User: The target is an antibiotic biosynthesis monooxygenase from Alphaproteobacteria: MYIAMNRFKVIKGMEAEFEEVWRNRPRNLHEMEGYVSFNLLKGATAEDHTLYSSHTVWQTQENFVAWTKSQQFRDSHKGAGDRKPMFLGHPNFEGFESVEGVG

The starting minibinder is: QLKQALEFFEDFEEMIKKKIDELSDEEIFERFDSNFEEIFNPILSKKERKKLKKFLRKKLKKFIKKLKQ

The predicted pose of the binder on its target:
């Protein structure tokens, strides 16, 4: 199992707008081989941001990589340039492979 | 990865053509940088993103100039 997390420092006051963008994002992800689940996670609030993370689960890392090369990936990111940035800096990506027998 | 970068750039060019009269150059580059990082942070190393972003920003600057002539 492979888990992809992309973390965003969302600017204070833009939380609802950020969540609405993700709520309305095209749901093409479920068409991909090895897709398991997707969630947008809301984390701690700091002085200048609220931490968010996308949380996507794949059967294998190869499934994730194939998705990043797919038309579905491109389609899910179309139109993103129509909005001003809602987060500080750039997102931080981290990928995790499950440890066998732990969990 | 160059293919994905060019596809992203084409999609971005299409967006700014529609909004060229509504956005300053600074606003265009801000949106470009943000969208580039969201898309390529999961795919490319920091070093690769820095190189590719620099290259694409040069292309964007030329494209904006042509649109505003």
């Amino acid at each position: 199992m492979y888990i992809a997390m992309n973390r965003f420092k969302v600017i204070k006051g833009m939380e609802a707008e950020f969540e609405e963008v993700w709520r309305n994002r095209p749901r093409n992800l479920h068409e991909m081989e090895g897709y398991v689940s997707f969630n947008l996670l809301k984390g701690a609030t700091a002085e200048d941001h609220t931490l968010y993370s996308s949380h996507t689960v794949w059967q294998t890392q190869e499934n994730f990589v194939a998705w990043t090369k797919s038309q579905q990936f491109r389609d899910s990111h179309k139109g993103a340039g129509d909005r001003k940035p809602m987060f500080l800096g750039h997102p931080n990506f981290e990928g995790f492979e499950s440890v066998e027998g732990v969990g | 990865q160059l293919k994905q970068a060019l596809e992203f750039f084409e999609d971005f060019e299409e967006m700014i053509k529609k909004k060229i009269d509504e956005l300053s150059d600074e606003e265009i580059f801000e949106r470009f940088d943000s969208n580039f990082e969201e898309i390529f942070n999961p795919i490319l190393s920091k070093k690769e993103r820095k190189k590719l972003k620099k290259f694409l920003r040069k292309k964007l600057k030329k494209f904006i100039k042509k649109l505003k002539q």

Where do they meet?

Expert: The binder's first helix lies against target Arg74 and the Lys78 to Asp82 stretch. Its second helix runs from that stretch and target Pro85 to an aromatic patch including Phe8, Phe73 and Phe93. All structures and outcomes here are computed, with no experimental check.

User: What does P42I do?

Expert: P42I is predicted to be advantageous and becomes the template. Binder Pro42 touches only target Phe93, while isoleucine also reaches Phe64 and Asn6. Binder Asn41 gains a hydrogen bond to Asn6, though Ile43 loses target Thr68. Isoleucine probably fills the aromatic patch better, and removing proline may steady the helix.

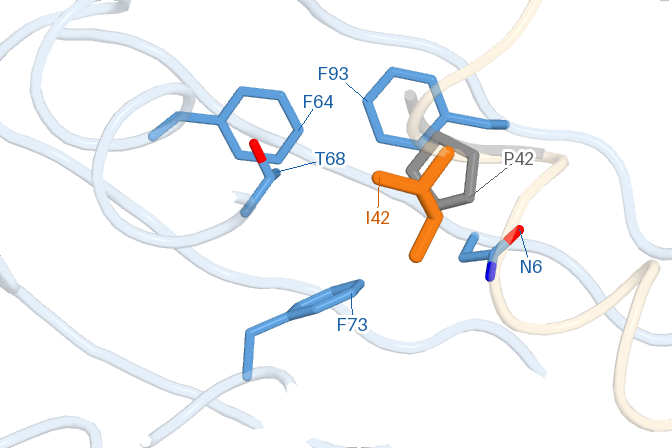
P42I near target Asn6, Phe64 and Phe93, with the old side chain gray, the new orange and the target blue. The close-ups each come from a single predicted structure, whose polar contacts are dashed; the description keeps to bonds found in a majority of the models.

User: And R31N/E37P?

Expert: R31N/E37P comes out far behind in the prediction, with no reliable placement on the target. In the template, binder Arg31 hydrogen-bonds to the backbone of target Gly81 and Asp82, and binder Glu37 rests on target His90. Asparagine may be too short, or proline may disrupt the helix.

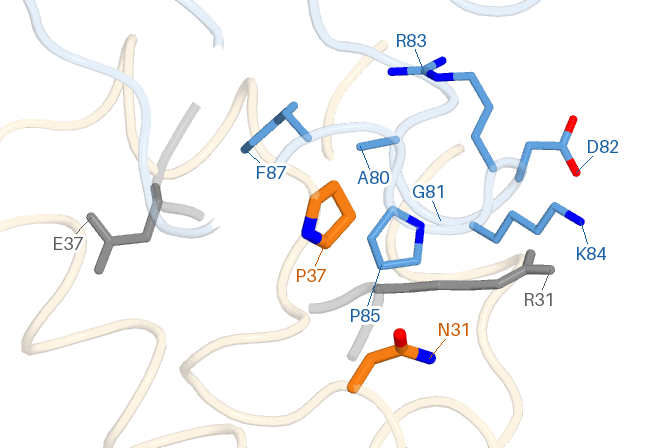
R31N/E37P overlaid on the template's pose, near target Gly81, Asp82 and Pro85.

User: What about R31E/N41F?

Expert: R31E/N41F is expected to hurt badly, and the docking becomes uncertain. Glutamate cannot donate Arg31's hydrogen bonds and may repel target Asp82. Phenylalanine cannot make binder Asn41's bonds to target Asn6 and the Phe93 backbone. Either could be responsible.

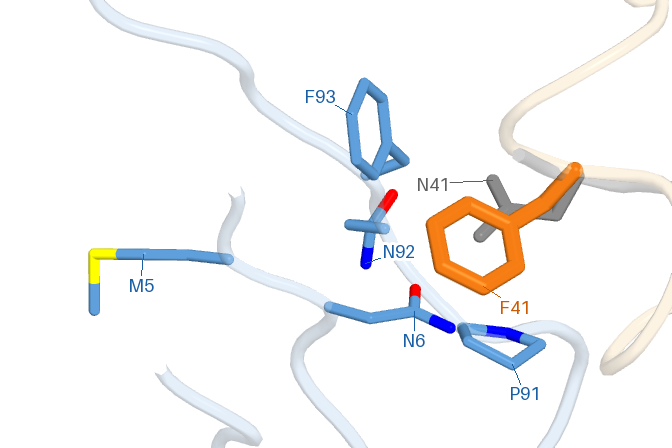
N41F overlaid on the template's pose, near target Asn6, Pro91 and Phe93.

User: How does M15N/S34M fare?

Expert: For M15N/S34M the predicted effect is strongly negative, with no dependable pose. Binder Met15 normally lies across target Gly79, Gly81 and Asp82, and binder Ser34 meets target Pro85. Asparagine may cover the loop poorly, or the new methionine may crowd it.

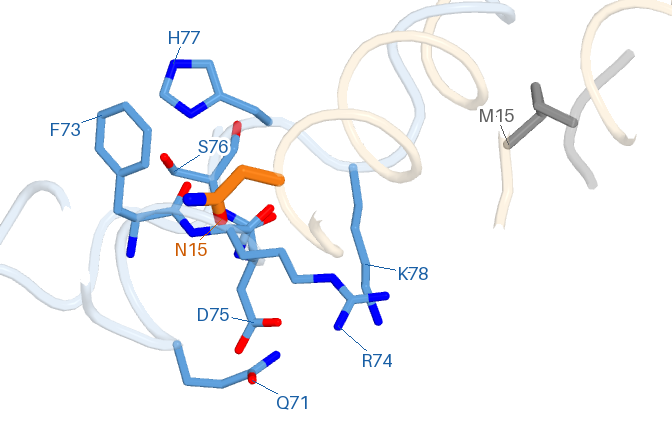
M15N overlaid on the template's pose, near target Arg74, His77 and Lys78.

User: And R31M/E38A?

Expert: R31M/E38A is predicted to be very damaging, leaving the complex unresolved. Methionine lacks Arg31's hydrogen-bond donors, while alanine gives up binder Glu38's salt bridge to target Arg25 and probably its contact with Phe8. The two losses cannot be separated.

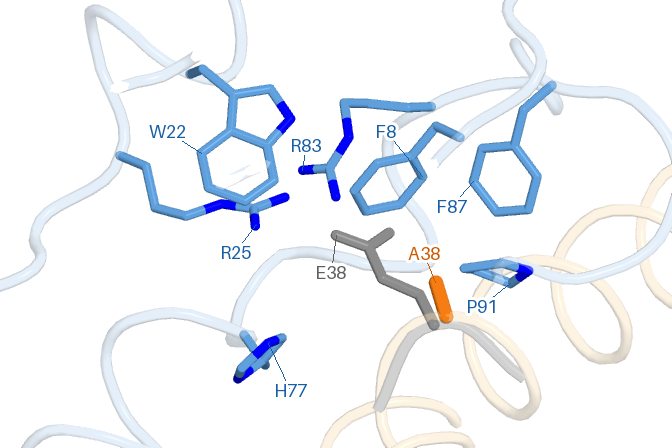
E38A overlaid on the template's pose, near target Phe8 and Arg25.

User: What happens with I42F?

Expert: I42F comes out behind in the prediction. The ring keeps isoleucine's target partners and adds Phe73. However, binder Asn41 loses target Pro91 and its bond to the Phe93 backbone, and binder Met15 loses target Gly79. The extra bulk seems to displace neighboring contacts.

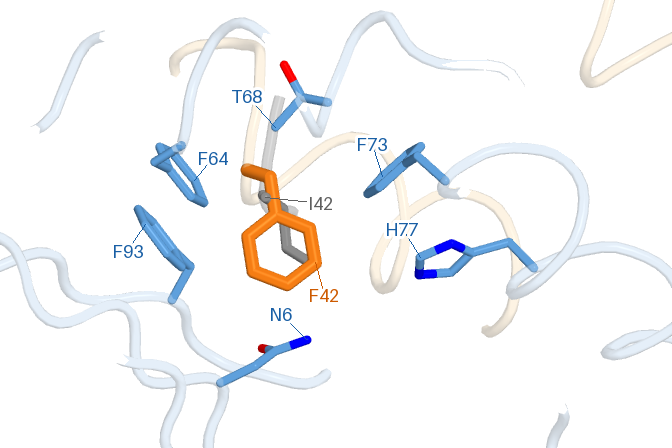
I42F near target Phe64, Phe73 and Phe93.

User: What about D11L/E38D?

Expert: D11L/E38D is expected to hurt considerably, and no convincing pose emerges. Leucine cannot form binder Asp11's salt bridge to target Arg74. Aspartate keeps Glu38's charge but may fall short of target Arg25.

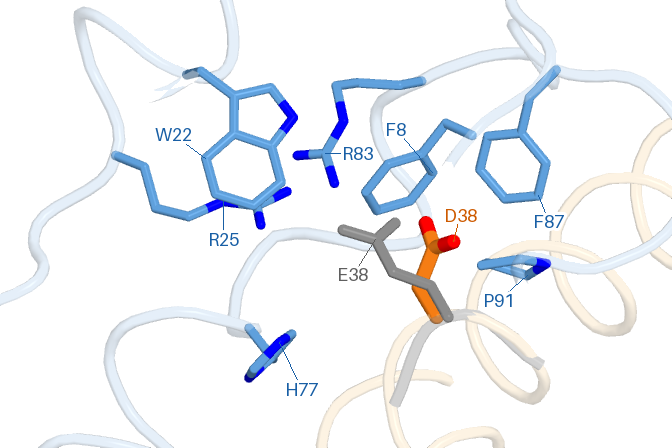
E38D overlaid on the template's pose, near target Phe8 and Arg25.

User: And E37K?

Expert: The predicted effect of E37K is negative. Lysine still touches target His90 and adds a hydrogen bond to the Gly89 backbone, but binder Asn41 loses its bond to the target Phe93 backbone. That trade may be unfavorable, though the contacts don't settle it.

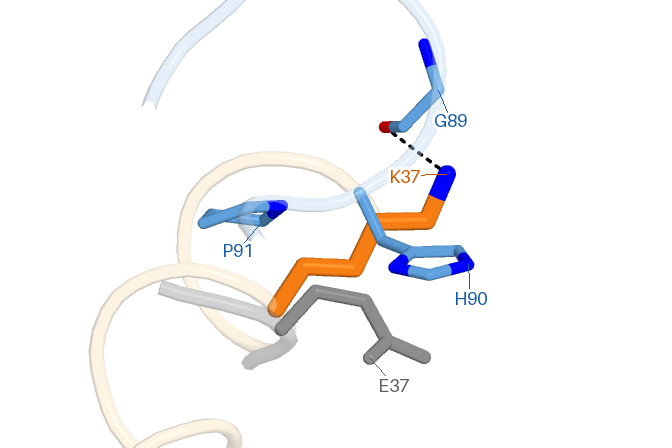
E37K near target Gly89, His90 and Pro91.

User: How about R31Q/S34T?

Expert: R31Q/S34T falls far behind in the prediction, without a trustworthy binding position. Glutamine is neutral and shorter than Arg31, so it may miss the target backbone. Threonine adds a branch where Ser34 meets target Pro85, which could also interfere.

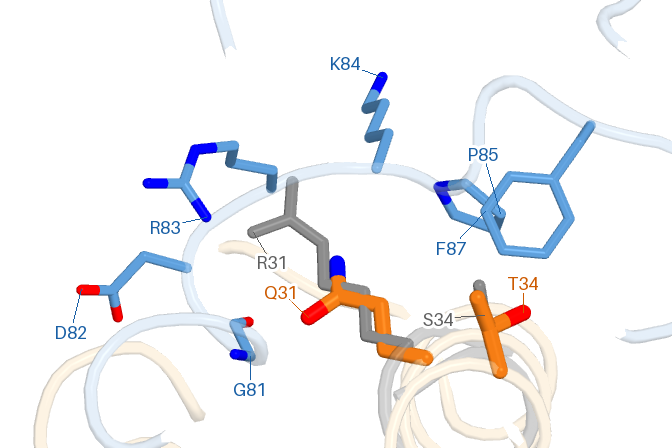
R31Q/S34T near target Gly81, Asp82 and Pro85.

User: What does D11K/I16L do?

Expert: D11K/I16L is predicted to be highly damaging, and the binder's placement is unclear. Lysine puts a positive charge where Asp11 meets target Arg74 and Lys78, while binder Ile16 only grazes target Gly81. Repulsion is plausible, but this pair doesn't isolate it.

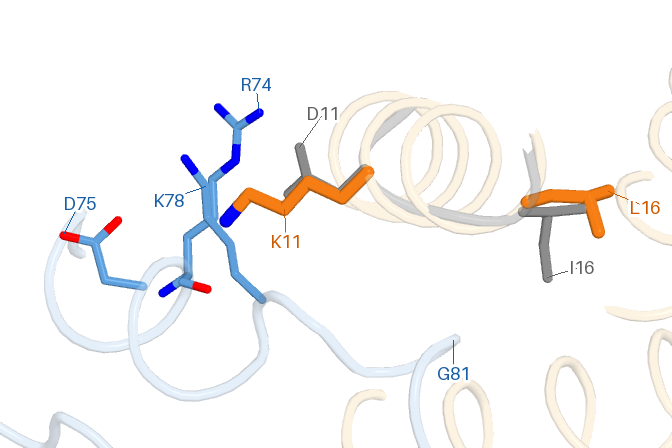
D11K/I16L overlaid on the template's pose, near target Arg74, Lys78 and Gly81.

User: And R31H/E37Q?

Expert: R31H/E37Q has a large negative predicted effect, with no settled pose. Histidine lacks arginine's reach toward target Gly81 and Asp82, and glutamine removes the charge beside target His90. Both may contribute.

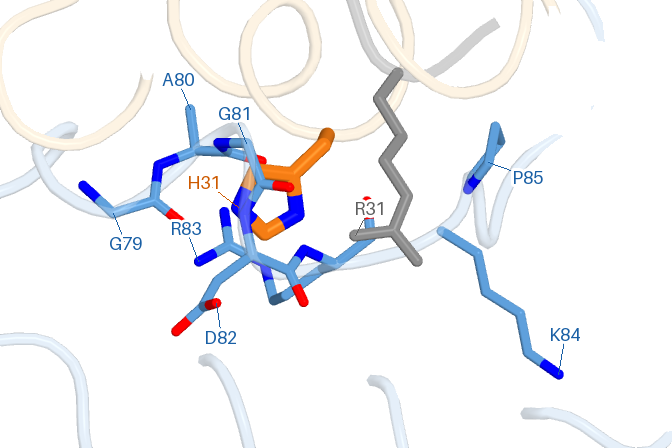
R31H overlaid on the template's pose, near target Gly81, Asp82 and Arg83.

User: What about R31K alone?

Expert: R31K is expected to hurt severely, and by itself leaves the docking uncertain. Positive charge is apparently insufficient. Arginine's flat guanidinium group can donate hydrogen bonds to neighboring backbone carbonyls, which probably suits target Gly81 and Asp82. Losing it could also explain the earlier mutants at this position.

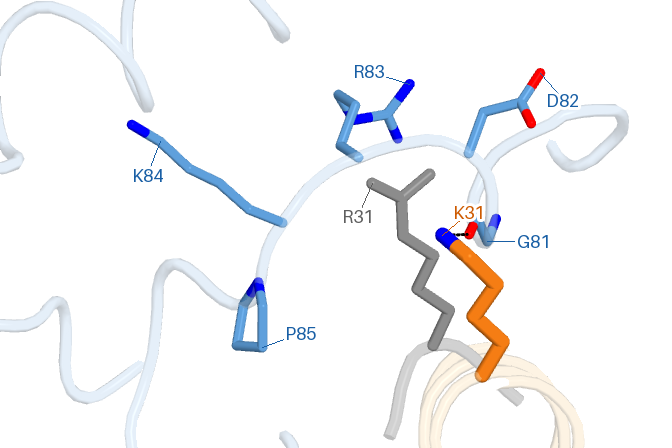
R31K near target Gly81, Asp82 and Arg83.

User: How does K18R/N41V fare?

Expert: K18R/N41V comes out ahead in the prediction and becomes the template. Binder Lys18 has no stable target partner, whereas arginine forms a salt bridge with target Asp82. Valine gives up Asn41's hydrogen bonds but still sits against target Pro91 and Phe93. Either edit could supply the gain.

Elsewhere, binder Asp11 trades target Arg74 and Lys78 for a hydrogen bond to the Gly79 backbone. Binder Met15 loses Gly79, and binder Lys3 approaches the like-charged Arg74.

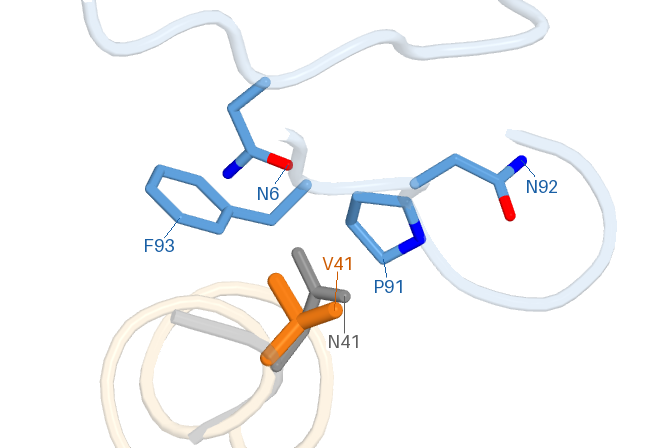
N41V near target Asn6, Pro91 and Phe93.

User: And M15A/E38D?

Expert: M15A/E38D is predicted to be very damaging, with no credible pose. Alanine removes most of the side chain covering target Gly81 and Asp82. Aspartate shortens Glu38, which now touches target Phe87 as well as Phe8 and Arg25. Neither edit is isolated.

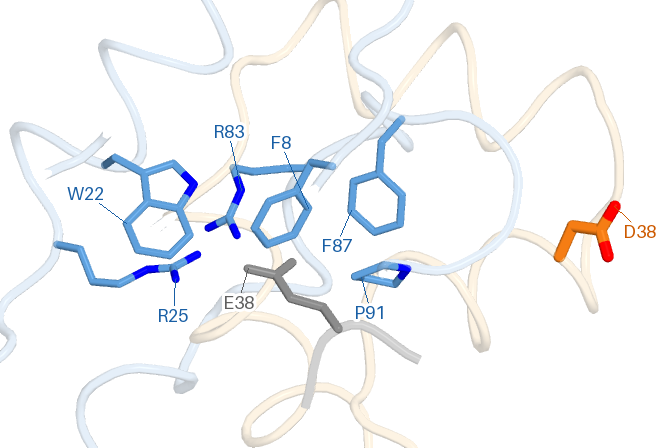
E38D overlaid on the template's pose, near target Phe8, Arg25 and Phe87.

User: What happens with D11A?

Expert: D11A lands far behind in the prediction. Asp11's hydrogen bond to the target Gly79 backbone disappears, alanine finds no lasting partner, and binder Lys19 loses target Asp82. The carboxylate probably helps hold the first helix against this loop.

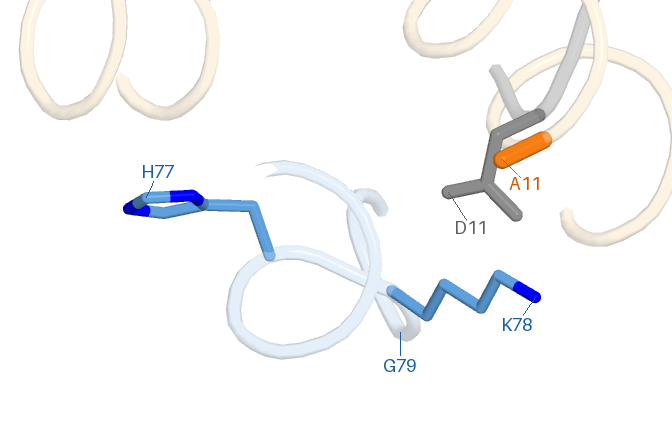
D11A near target His77, Lys78 and Gly79.

User: What about I42T?

Expert: The predicted effect of I42T is strongly negative. In this template Ile42 touches target Phe64, Phe73 and Phe93, and threonine keeps only Phe93. It is probably too small and polar for the patch. Binder Lys3 no longer sits close to target Arg74, but any relief fails to compensate.

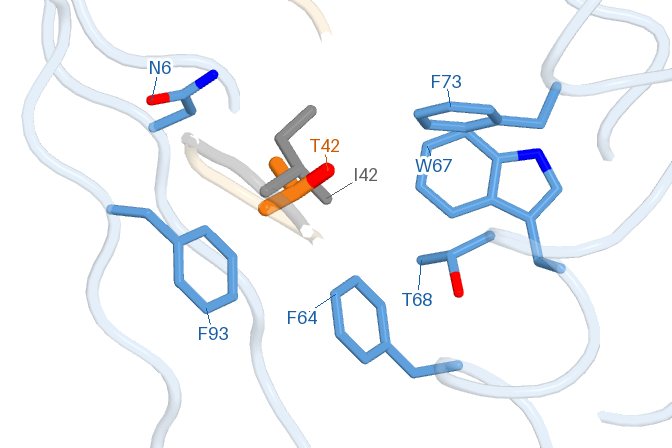
I42T near target Phe64, Phe73 and Phe93.

User: And Q4T/N35A?

Expert: Q4T/N35A is expected to help and is carried forward. Binder residue 4 exchanges a hydrogen bond to the target Thr68 backbone for contact with Arg74. Ala35 still touches target Ala80, without asparagine's backbone bond. Binder Glu7 gains a hydrogen bond to target Gln71, while Lys19 loses Asp82. Smaller side chains may let the helices seat better, but the credit cannot be divided.

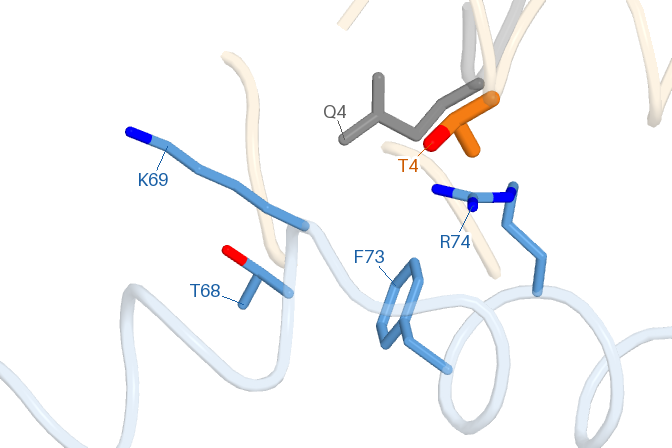
Q4T near target Thr68 and Arg74.

User: Which design is best overall?

Expert: The one carrying Q4T/K18R/N35A/N41V/P42I, which is far ahead of the start in the prediction and has a confidently modelled interface: QLKTALEFFEDFEEMIKRKIDELSDEEIFERFDSAFEEIFVIILSKKERKKLKKFLRKKLKKFIKKLKQ

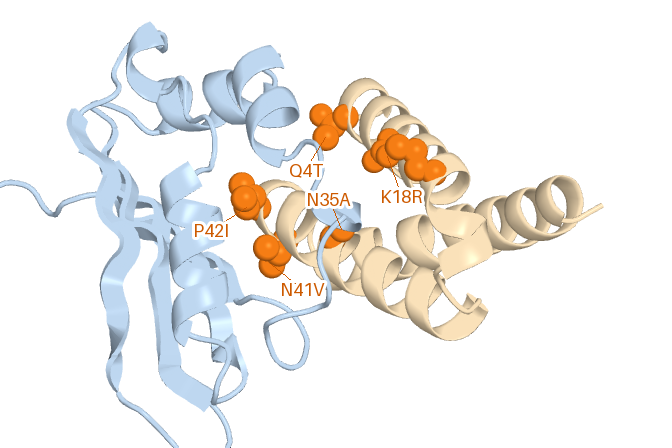
The final complex, with the target pale blue, the binder pale orange and the side chains that differ from the start as orange spheres.

User: What does this target want from a binder?

Expert: The predictions favor arginine at binder position 31 for the target Gly81 and Asp82 backbone, and aspartate at 11 for Gly79. At 42 they favor a medium-sized hydrophobic side chain, with isoleucine fitting among target Phe64, Phe73 and Phe93.

Evidence from paired edits, which is less certain, supports keeping binder Glu38 by target Arg25, Met15 over the loop and Ser34 by Pro85. The same caution applies to Arg18 facing target Asp82 and to the compact Thr4, Ala35 and Val41.

The predictions argue against replacing Arg31, even with lysine, trimming Asp11 to alanine, putting lysine at 37, or using proline, threonine or phenylalanine at 42. An added contact is not enough to predict a gain, so check what its neighbors lose.